The target, a fungal-type protein kinase domain-containing protein from Hypholoma sublateritium: MNSTIDANDETRPQDKQPPSDITPAAGGISPWNATEPMEIQLRPSVRLVGEPQTNGTPTPLRVCGYIFRRSDILNWVESQQLIPELKDPSVDRAEMGWSYIIHSLGPRGITCWFVRTYLLDEHGKQTQWKCTAKSLILGTNETNKERLKARNMKKVELIHKILGLPMRALGPPEWLIPAEHR

The starting design, a 74-residue minibinder: MNIKSKIQELIIKKFNITDEQMKNNQKAKRFTFLTFILMSLYLKGKEEGKSDEEIDKLFNSVIDEVKAKHKLFD

Modelled complex:
């Protein structure tokens, strides 16, 4: 039996804590600026963990990367013409697609985390409903060294190459709110 | 021999995959993906207490369906 609940958080609402200064990523809306070099668009926009925010509270942990919802993974699997949908209900193409992605990228220093975000409507626009999604992570705001990893254009290029995507297809990596695994 | 290698040997045998076919990037991706499918079936079967014979039947069922629907390694 596959449990899609752990890879999908529609069954658990977000923590009711007051929001931080950093707004959750607005999935699918931030394409690359066509008039600026990509390297400039990778500049970090977050403080290091523990540094005071505008409201005086300590900056929380953030991670930088790409959100992969179940639909994103399924679309990717279909686009790569891998294995067709099979009758056996224990075969989950999204789970296998994600396993393949992690297998391909993990040795290259790309890790994964669950992140907090919002469900998208049928037009790809953010709704008010919070959820958890998978992500590929370039770096964190834990240290300056980790924060600089989020600016690594070579890792951005590597991800697109290994996933068989045209450069820019994923958009710029975004600073995201890590979630507890559920 | 570990289970991943045994699964991969089974796939190579059942699809008659040649060294030349494995040089094709698309066919190599399909081989890797199918390996993960069968590994998932194995792990889930063991969690459910299935015998090795029952799991082998699941493998053959999936392989037969793939062969009927696709020419993955042609």
């Amino acid at each position: 039996m596959n449990s899609t609940i752990d890879a999908n958080d529609e069954t658990r609402p977000q923590d009711k804590q007051p929001p931080s200064d950093i707004t959750p990523a607005a999935g699918g809306i931030s394409p690359w600026n066509a008039t600026e070099p990509m390297e400039i668009q990778l500049r970090p926009s977050v403080r290091l963990v523990g540094e005071p925010q505008t409201n005086g509270t300590p900056t929380p942990l953030r991670v930088c990367g790409y959100i992969f919802r179940r639909s994103d993974i399924l679309n990717w699997v279909e686009s790569q013409q891998l294995i067709p949908e099979l009758k056996d209900p224990s075969v989950d193409r999204a789970e296998m697609g994600w396993s393949y992605i992690i297998h391909s990228l993990g040795p290259r220093g790309i890790t994964c985390w669950f992140v907090r975000t919002y469900l998208l409507d049928e037009h790809g626009k953010q709704t008010q409903w919070k959820c958890t999604a998978k992500s590929l992570i370039l770096g964190t705001n834990e240290t300056n060294k980790e924060r600089l990893k989020a600016r690594n254009m070579k890792k951005v290029e590597l991800i697109h190459k290994i996933l068989g995507l045209p450069m820019r297809a994923l958009g710029p990596p975004e600073w995201l709110i890590p979630a507890e695994h559920r | 021999m570990n289970i991943k290698s045994k699964i991969q040997e089974l796939i190579i045998k059942k699809f008659n995959i040649t060294d030349e076919q494995m040089k094709n990037n698309q066919k190599a991706k399909r081989f890797t993906f199918l390996t993960f499918i069968l590994m998932s079936l194995y792990l889930k079967g063991k969690e459910e207490g299935k015998s090795d014979e029952e799991i082998d039947k699941l493998f053959n069922s999936v392989i037969d369906e793939v062969k009927a629907k696709h020419k993955l390694f042609d």

The site on the target combined a loop, running from Q81 to V91, with helical residues that included V77, Q80, M96, G97, Y100 and H103. It offered both nonpolar side chains and backbone groups free to form hydrogen bonds. The binder's third helix lay across the helical surface and part of the loop, while its fourth helix and tail met the loop alone.

No experiments were involved: all structures and binding effects were computed predictions. Each variant carried one mutation and was compared with its parent, the best design up to that point.

## Variant E65N

E65, in the binder's fourth helix, rested against target L86 and K87 and formed a hydrogen bond to the K87 backbone. Its mutation to asparagine weakened predicted binding. The variant could not be placed reliably on the target, so its contacts were unknown. The shorter, uncharged side chain may have been unable to reach the loop as glutamate had.

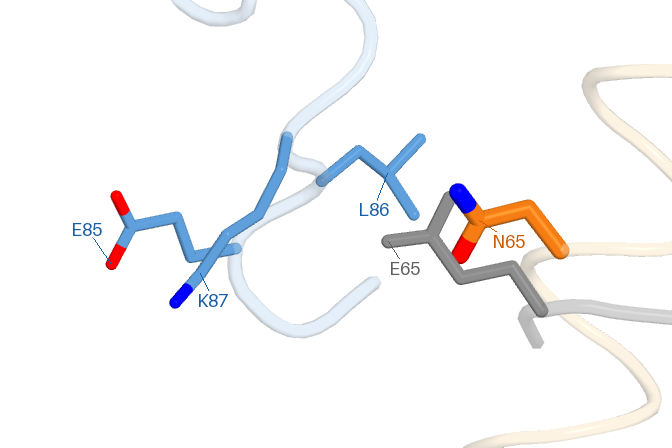
Binder mutation E65N beside target E85, L86 and K87, with the old side chain in gray, the new one in orange and target residues in blue. Dashes in these pictures mark polar contacts in a single prediction; some don't hold up in repeat predictions, and the text doesn't count them.

## Variant K44E

K44E reversed the charge of a third-helix residue that was hydrogen-bonded to the backbone of target S90. Predicted binding was about the same, and the parent was retained. E44 only grazed S90, but binder K69 gained a contact with target P84 and a hydrogen bond to the backbone of target E85, which may have offset the loss.

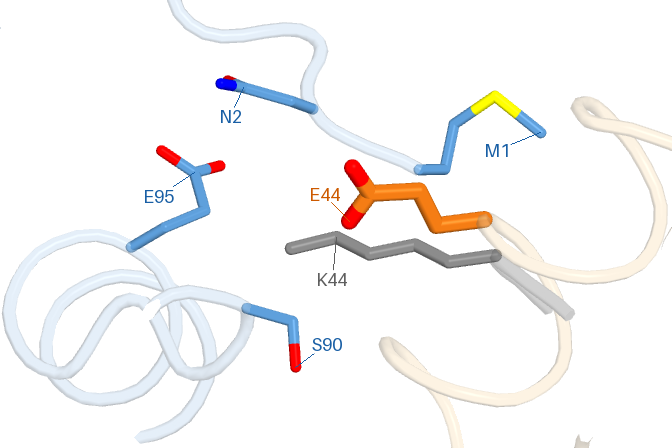
Binder mutation K44E with target M1, N2, S90 and E95.

## Variant T32E

In the third helix, binder T32 lay against target Y100. With glutamate in its place, the design was about as likely to bind, by the model, and the mutation was not kept. E32 preserved the contact and added a hydrogen bond to Y100. Other contacts shifted in both directions: binder L41 gained target M96, for example, while binder K29 lost Y100. These exchanges appeared to cancel.

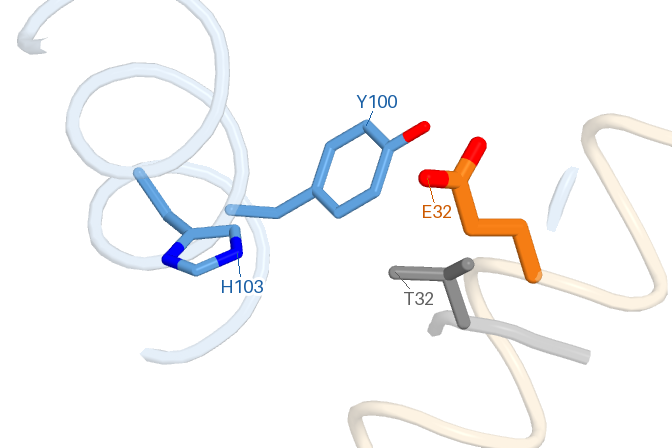
Binder mutation T32E beside target Y100 and H103.

## Variant F33K

F33 projected from the binder's third helix among target V77, L82, I83, M96, G97 and Y100. When it was mutated to lysine, predicted binding became far weaker. No dependable pose emerged for the variant. The likely cause was the cost of burying a charge, since lysine would have had to shed water in largely nonpolar surroundings with no acidic partner.

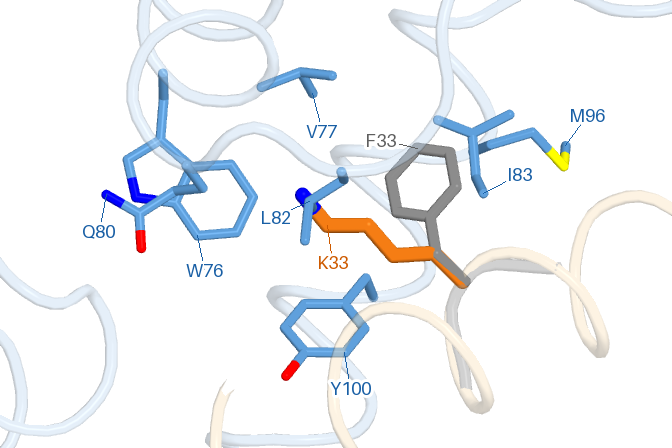
Binder mutation F33K, laid onto the parent's pose, among target W76, V77, Q80, L82, I83, M96 and Y100.

## Variant T32V

T32V replaced the hydroxyl of the binder threonine touching target Y100 with a methyl group. The prediction hardly moved, and the parent stood. V32 met the tyrosine as threonine had, suggesting that the hydroxyl contributed little.

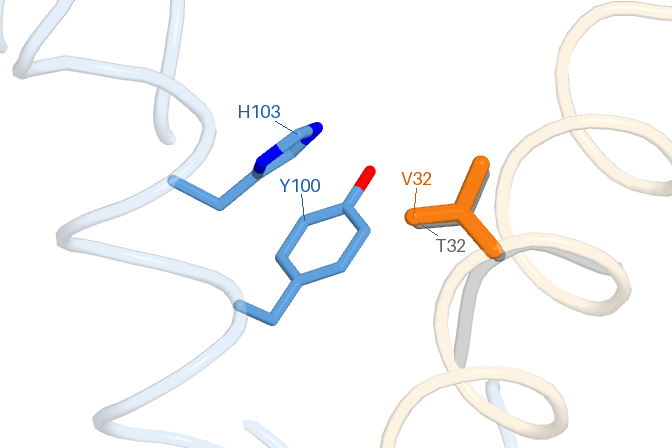
Binder mutation T32V beside target Y100 and H103.

## Variant R30Y

Binder R30, in the third helix, donated a hydrogen bond to the backbone of target Q81 and leaned on target L82. Tyrosine at this position made the design less likely to bind, by the model. The pose was too uncertain to interpret, but a rigid ring plausibly could not combine the two interactions as the long, flexible arginine had.

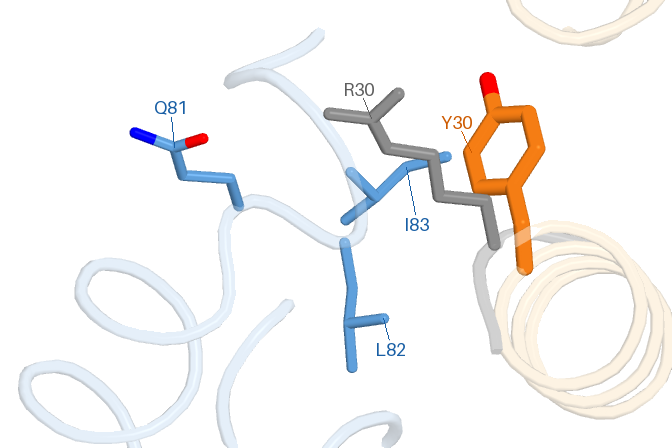
Binder mutation R30Y with target Q81, L82 and I83.

## Variant Q26F

One turn earlier in the same helix, binder Q26 was hydrogen-bonded to the backbone of target Q80 and Q81. Predicted binding was weaker after its mutation to phenylalanine, and the model did not settle on a clear arrangement of the complex. Phenylalanine could not make those bonds, but it also brought a bulky, flat ring that may have fitted poorly. This variant alone could not separate the two effects.

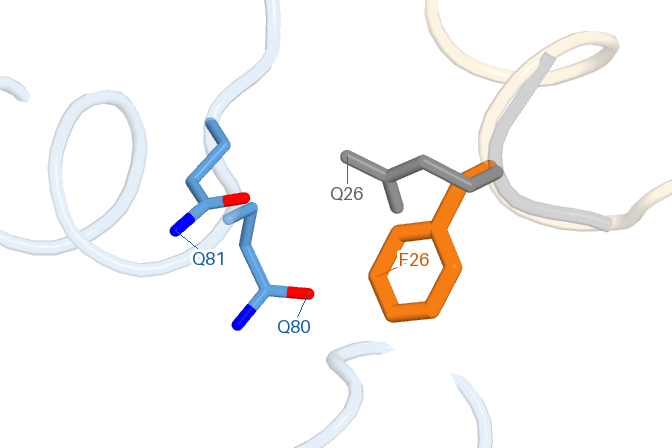
Binder mutation Q26F beside target Q80 and Q81.

## Variant L58K

L58, in the binder's fourth helix, made only glancing contact with target D88. Mutation to lysine strengthened predicted binding, and this variant became the parent. K58 lay against D88 and formed a salt bridge with it. The gain probably came from giving the acidic loop residue an oppositely charged partner long enough to reach it.

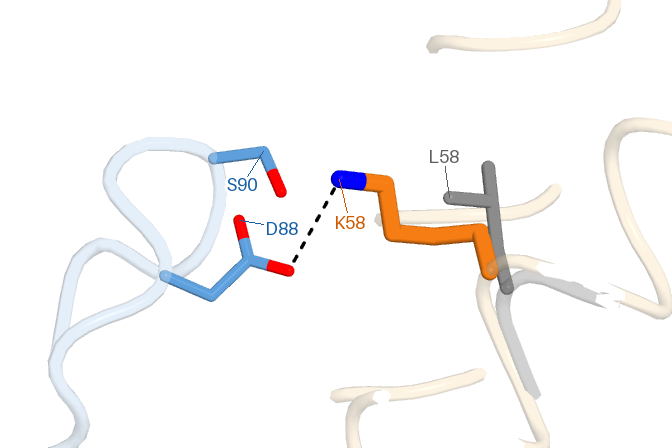
Binder mutation L58K with target D88 and S90.

## Variant I37T

In the parent carrying K58, third-helix I37 touched target I83, V91 and M96. The smaller, more polar threonine left predicted binding essentially level and was not adopted. T37 lost I83 but still met V91 and M96, which was apparently enough.

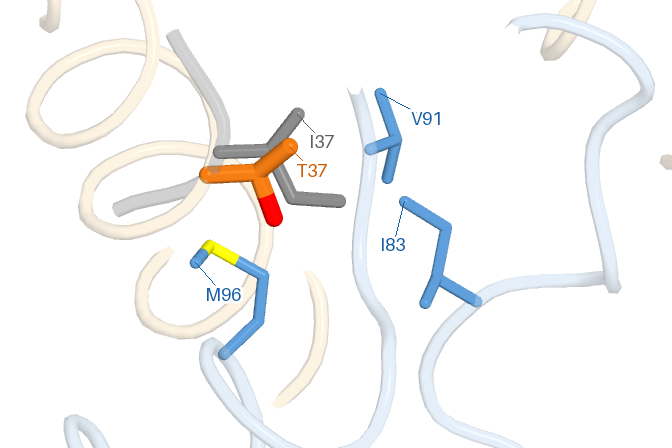
Binder mutation I37T among target I83, V91 and M96.

## Variant L72M

L72 sat in the binder's terminal loop, against target I83. By the model, a methionine there made binding neither more nor less likely to any clear degree, so leucine stayed. M72 contacted the same isoleucine, as might be expected of a nonpolar side chain of similar size.

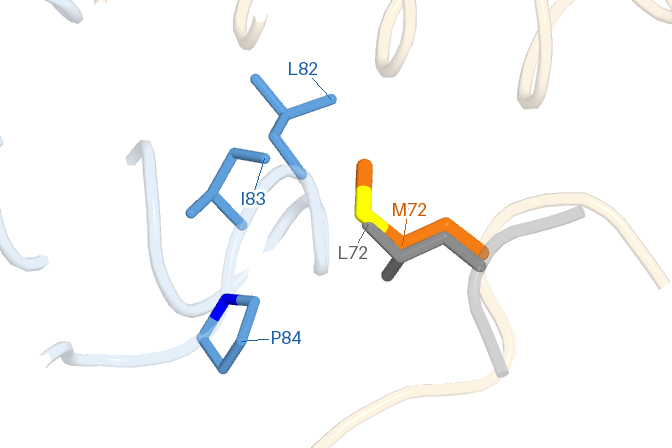
Binder mutation L72M with target L82, I83 and P84.

## Variant F33M

F33M put a flexible thioether in place of the binder ring that touched target V77, L82, I83, M96, G97 and Y100. Predicted binding was little changed, and the parent was kept. M33 reached all of these except Y100. Nearby, binder L34 picked up target I83, and binder Q26 lost its hydrogen bond to target Q81. Set beside F33K, the result suggested that the pocket needed nonpolar bulk, though not necessarily a ring.

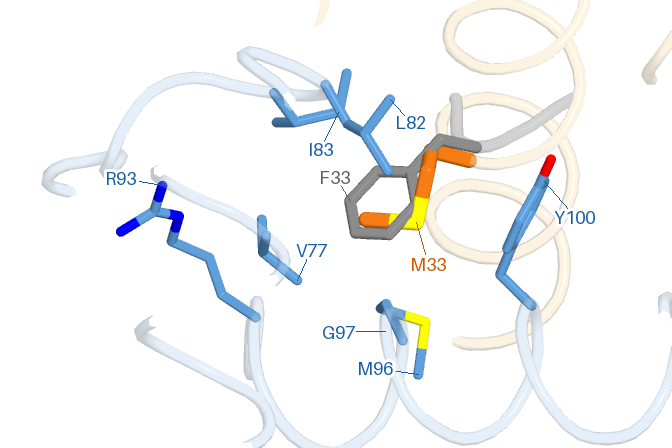
Binder mutation F33M among target V77, L82, I83, R93, M96, G97 and Y100.

## Variant Q26L

Binder Q26, with its hydrogen bonds to the backbone of target Q80 and Q81, was next mutated to leucine. The variant was more likely to bind, by the model, and Q26L joined L58K in the parent. L26 only brushed target Q80, Q81 and L82, so the contacts did not explain the gain. Leucine's preference for helices, or its lower cost of dehydration, may have helped. Because the glutamine's hydrogen bonds proved dispensable, the Q26F result was more plausibly a matter of ring size or shape.

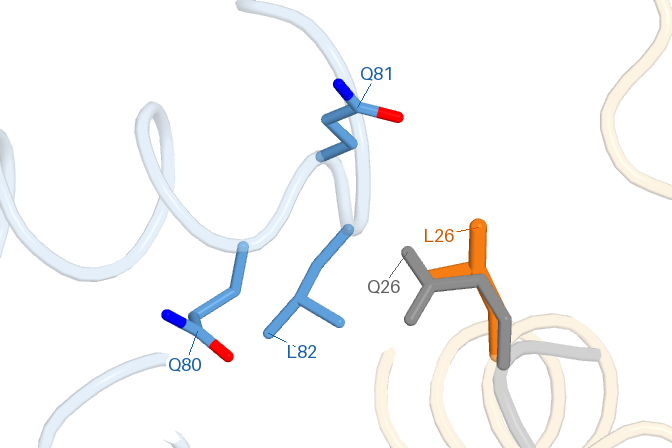
Binder mutation Q26L beside target Q80, Q81 and L82.

## Variant F36L

In this parent, F36 of the third helix lay against target S99, Y100 and H103. Stronger predicted binding followed its mutation to leucine, which was carried forward with L26 and K58. L36 kept Y100 and H103 but gave up S99. Elsewhere, binder E65 gained a hydrogen bond to the backbone of target D88, while binder K58 and V62 lost close packing with D88, as did binder K29 with target L82. The smaller side chain may have let the binder seat itself more favorably, although the contacts did not establish this.

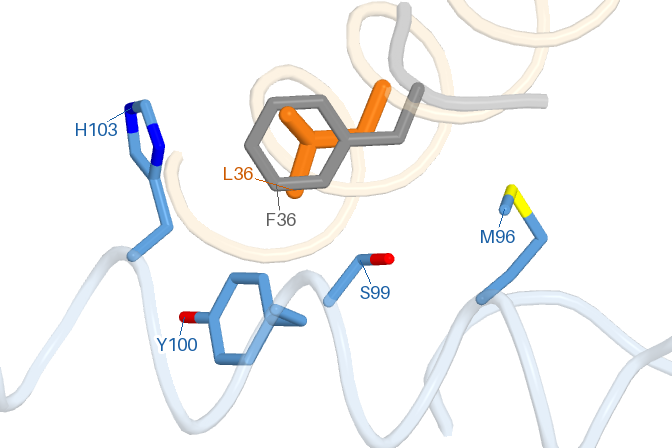
Binder mutation F36L with target M96, S99, Y100 and H103.

## Variant T32I

Binder T32, still against target Y100, was mutated to the larger isoleucine. This made no appreciable difference to predicted binding, and threonine remained. I32 touched Y100, and contacts returned between binder K29 and target L82 and between binder V62 and target D88. Together with the glutamate and valine variants, this pointed to a position fairly indifferent to polarity.

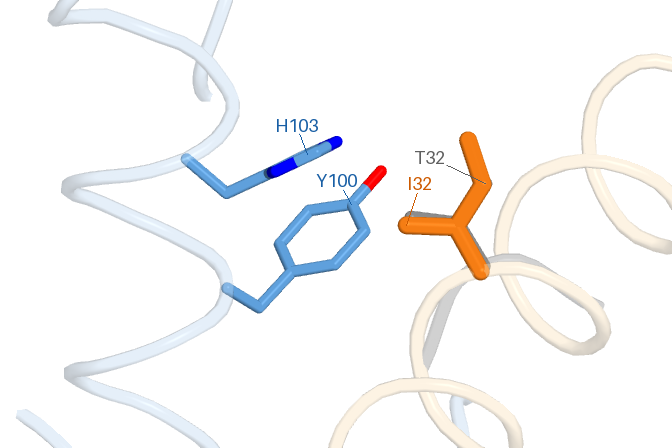
Binder mutation T32I beside target Y100 and H103.

## Variant V62I

V62, in the binder's fourth helix, was at the edge of contact with target L86, D88 and V91. Lengthening it to isoleucine gave a design about as likely to bind as the parent, by the model, and the mutation was set aside. I62 fitted more closely against L86 and D88. The added contact may have been too small to matter, or offset by placing a nonpolar group beside a charge.

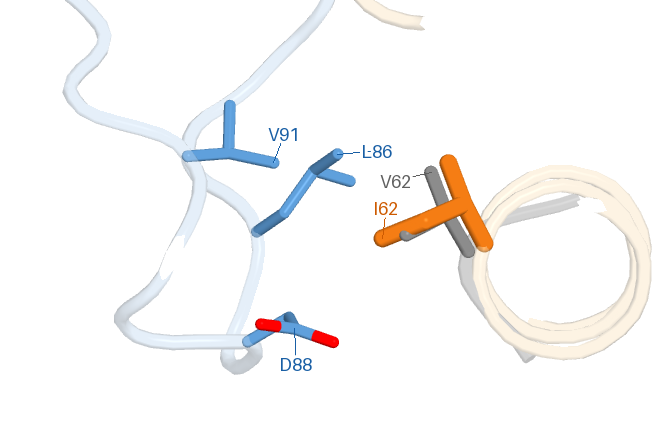
Binder mutation V62I with target L86, D88 and V91.

## Variant F33Y

F33Y added a hydroxyl to the binder ring seated among target V77, L82, I83, M96, G97 and Y100. Predicted binding held roughly steady, and phenylalanine was retained. Y33 lost V77 and G97 but kept the rest. Among other shifts, target I83 exchanged binder I37 for binder L34 and L72, and binder E65 lost its hydrogen bond to target D88. The interface seemed able to adjust to a neutral hydroxyl on an otherwise nonpolar side chain.

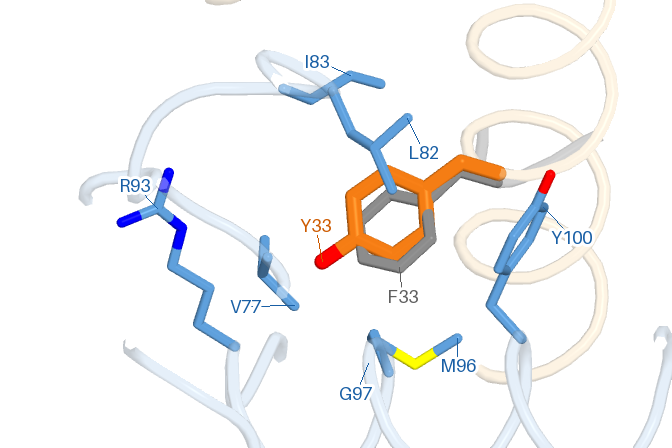
Binder mutation F33Y among target V77, L82, I83, R93, M96, G97 and Y100.

## The final design and the target's preferences

The best design combined Q26L, F36L and L58K: MNIKSKIQELIIKKFNITDEQMKNNLKAKRFTFLTLILMSLYLKGKEEGKSDEEIDKKFNSVIDEVKAKHKLFD

Its predicted binding was far stronger than that of the starting design, and its interface was modelled with confidence.

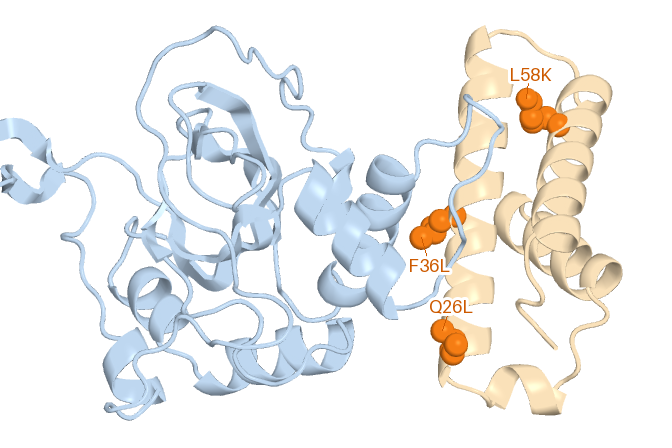
The final complex, with the target in pale blue, the binder in pale orange and the side chains that differ from the start as orange spheres.

The predictions favored a large, uncharged side chain at binder position 33, in the pocket formed by target V77, L82, I83, M96, G97 and Y100. Phenylalanine, methionine and tyrosine served about equally. On either side of it, leucine was preferred to phenylalanine: at position 36, against target Y100 and H103, and at position 26, beside target Q81, where it also surpassed glutamine.

Along the target loop, the model favored long, charged side chains. Binder K58 paired with target D88, binder E65 bonded to the backbone of target K87 and D88, and binder R30 bonded to that of target Q81. Binder positions 32, 37, 44, 62 and 72 tolerated the mutations tried, and extra contacts there brought no clear predicted benefit. The changes to avoid, by the model, were asparagine at 65, tyrosine at 30, phenylalanine at 26 and, above all, lysine in the nonpolar pocket at 33.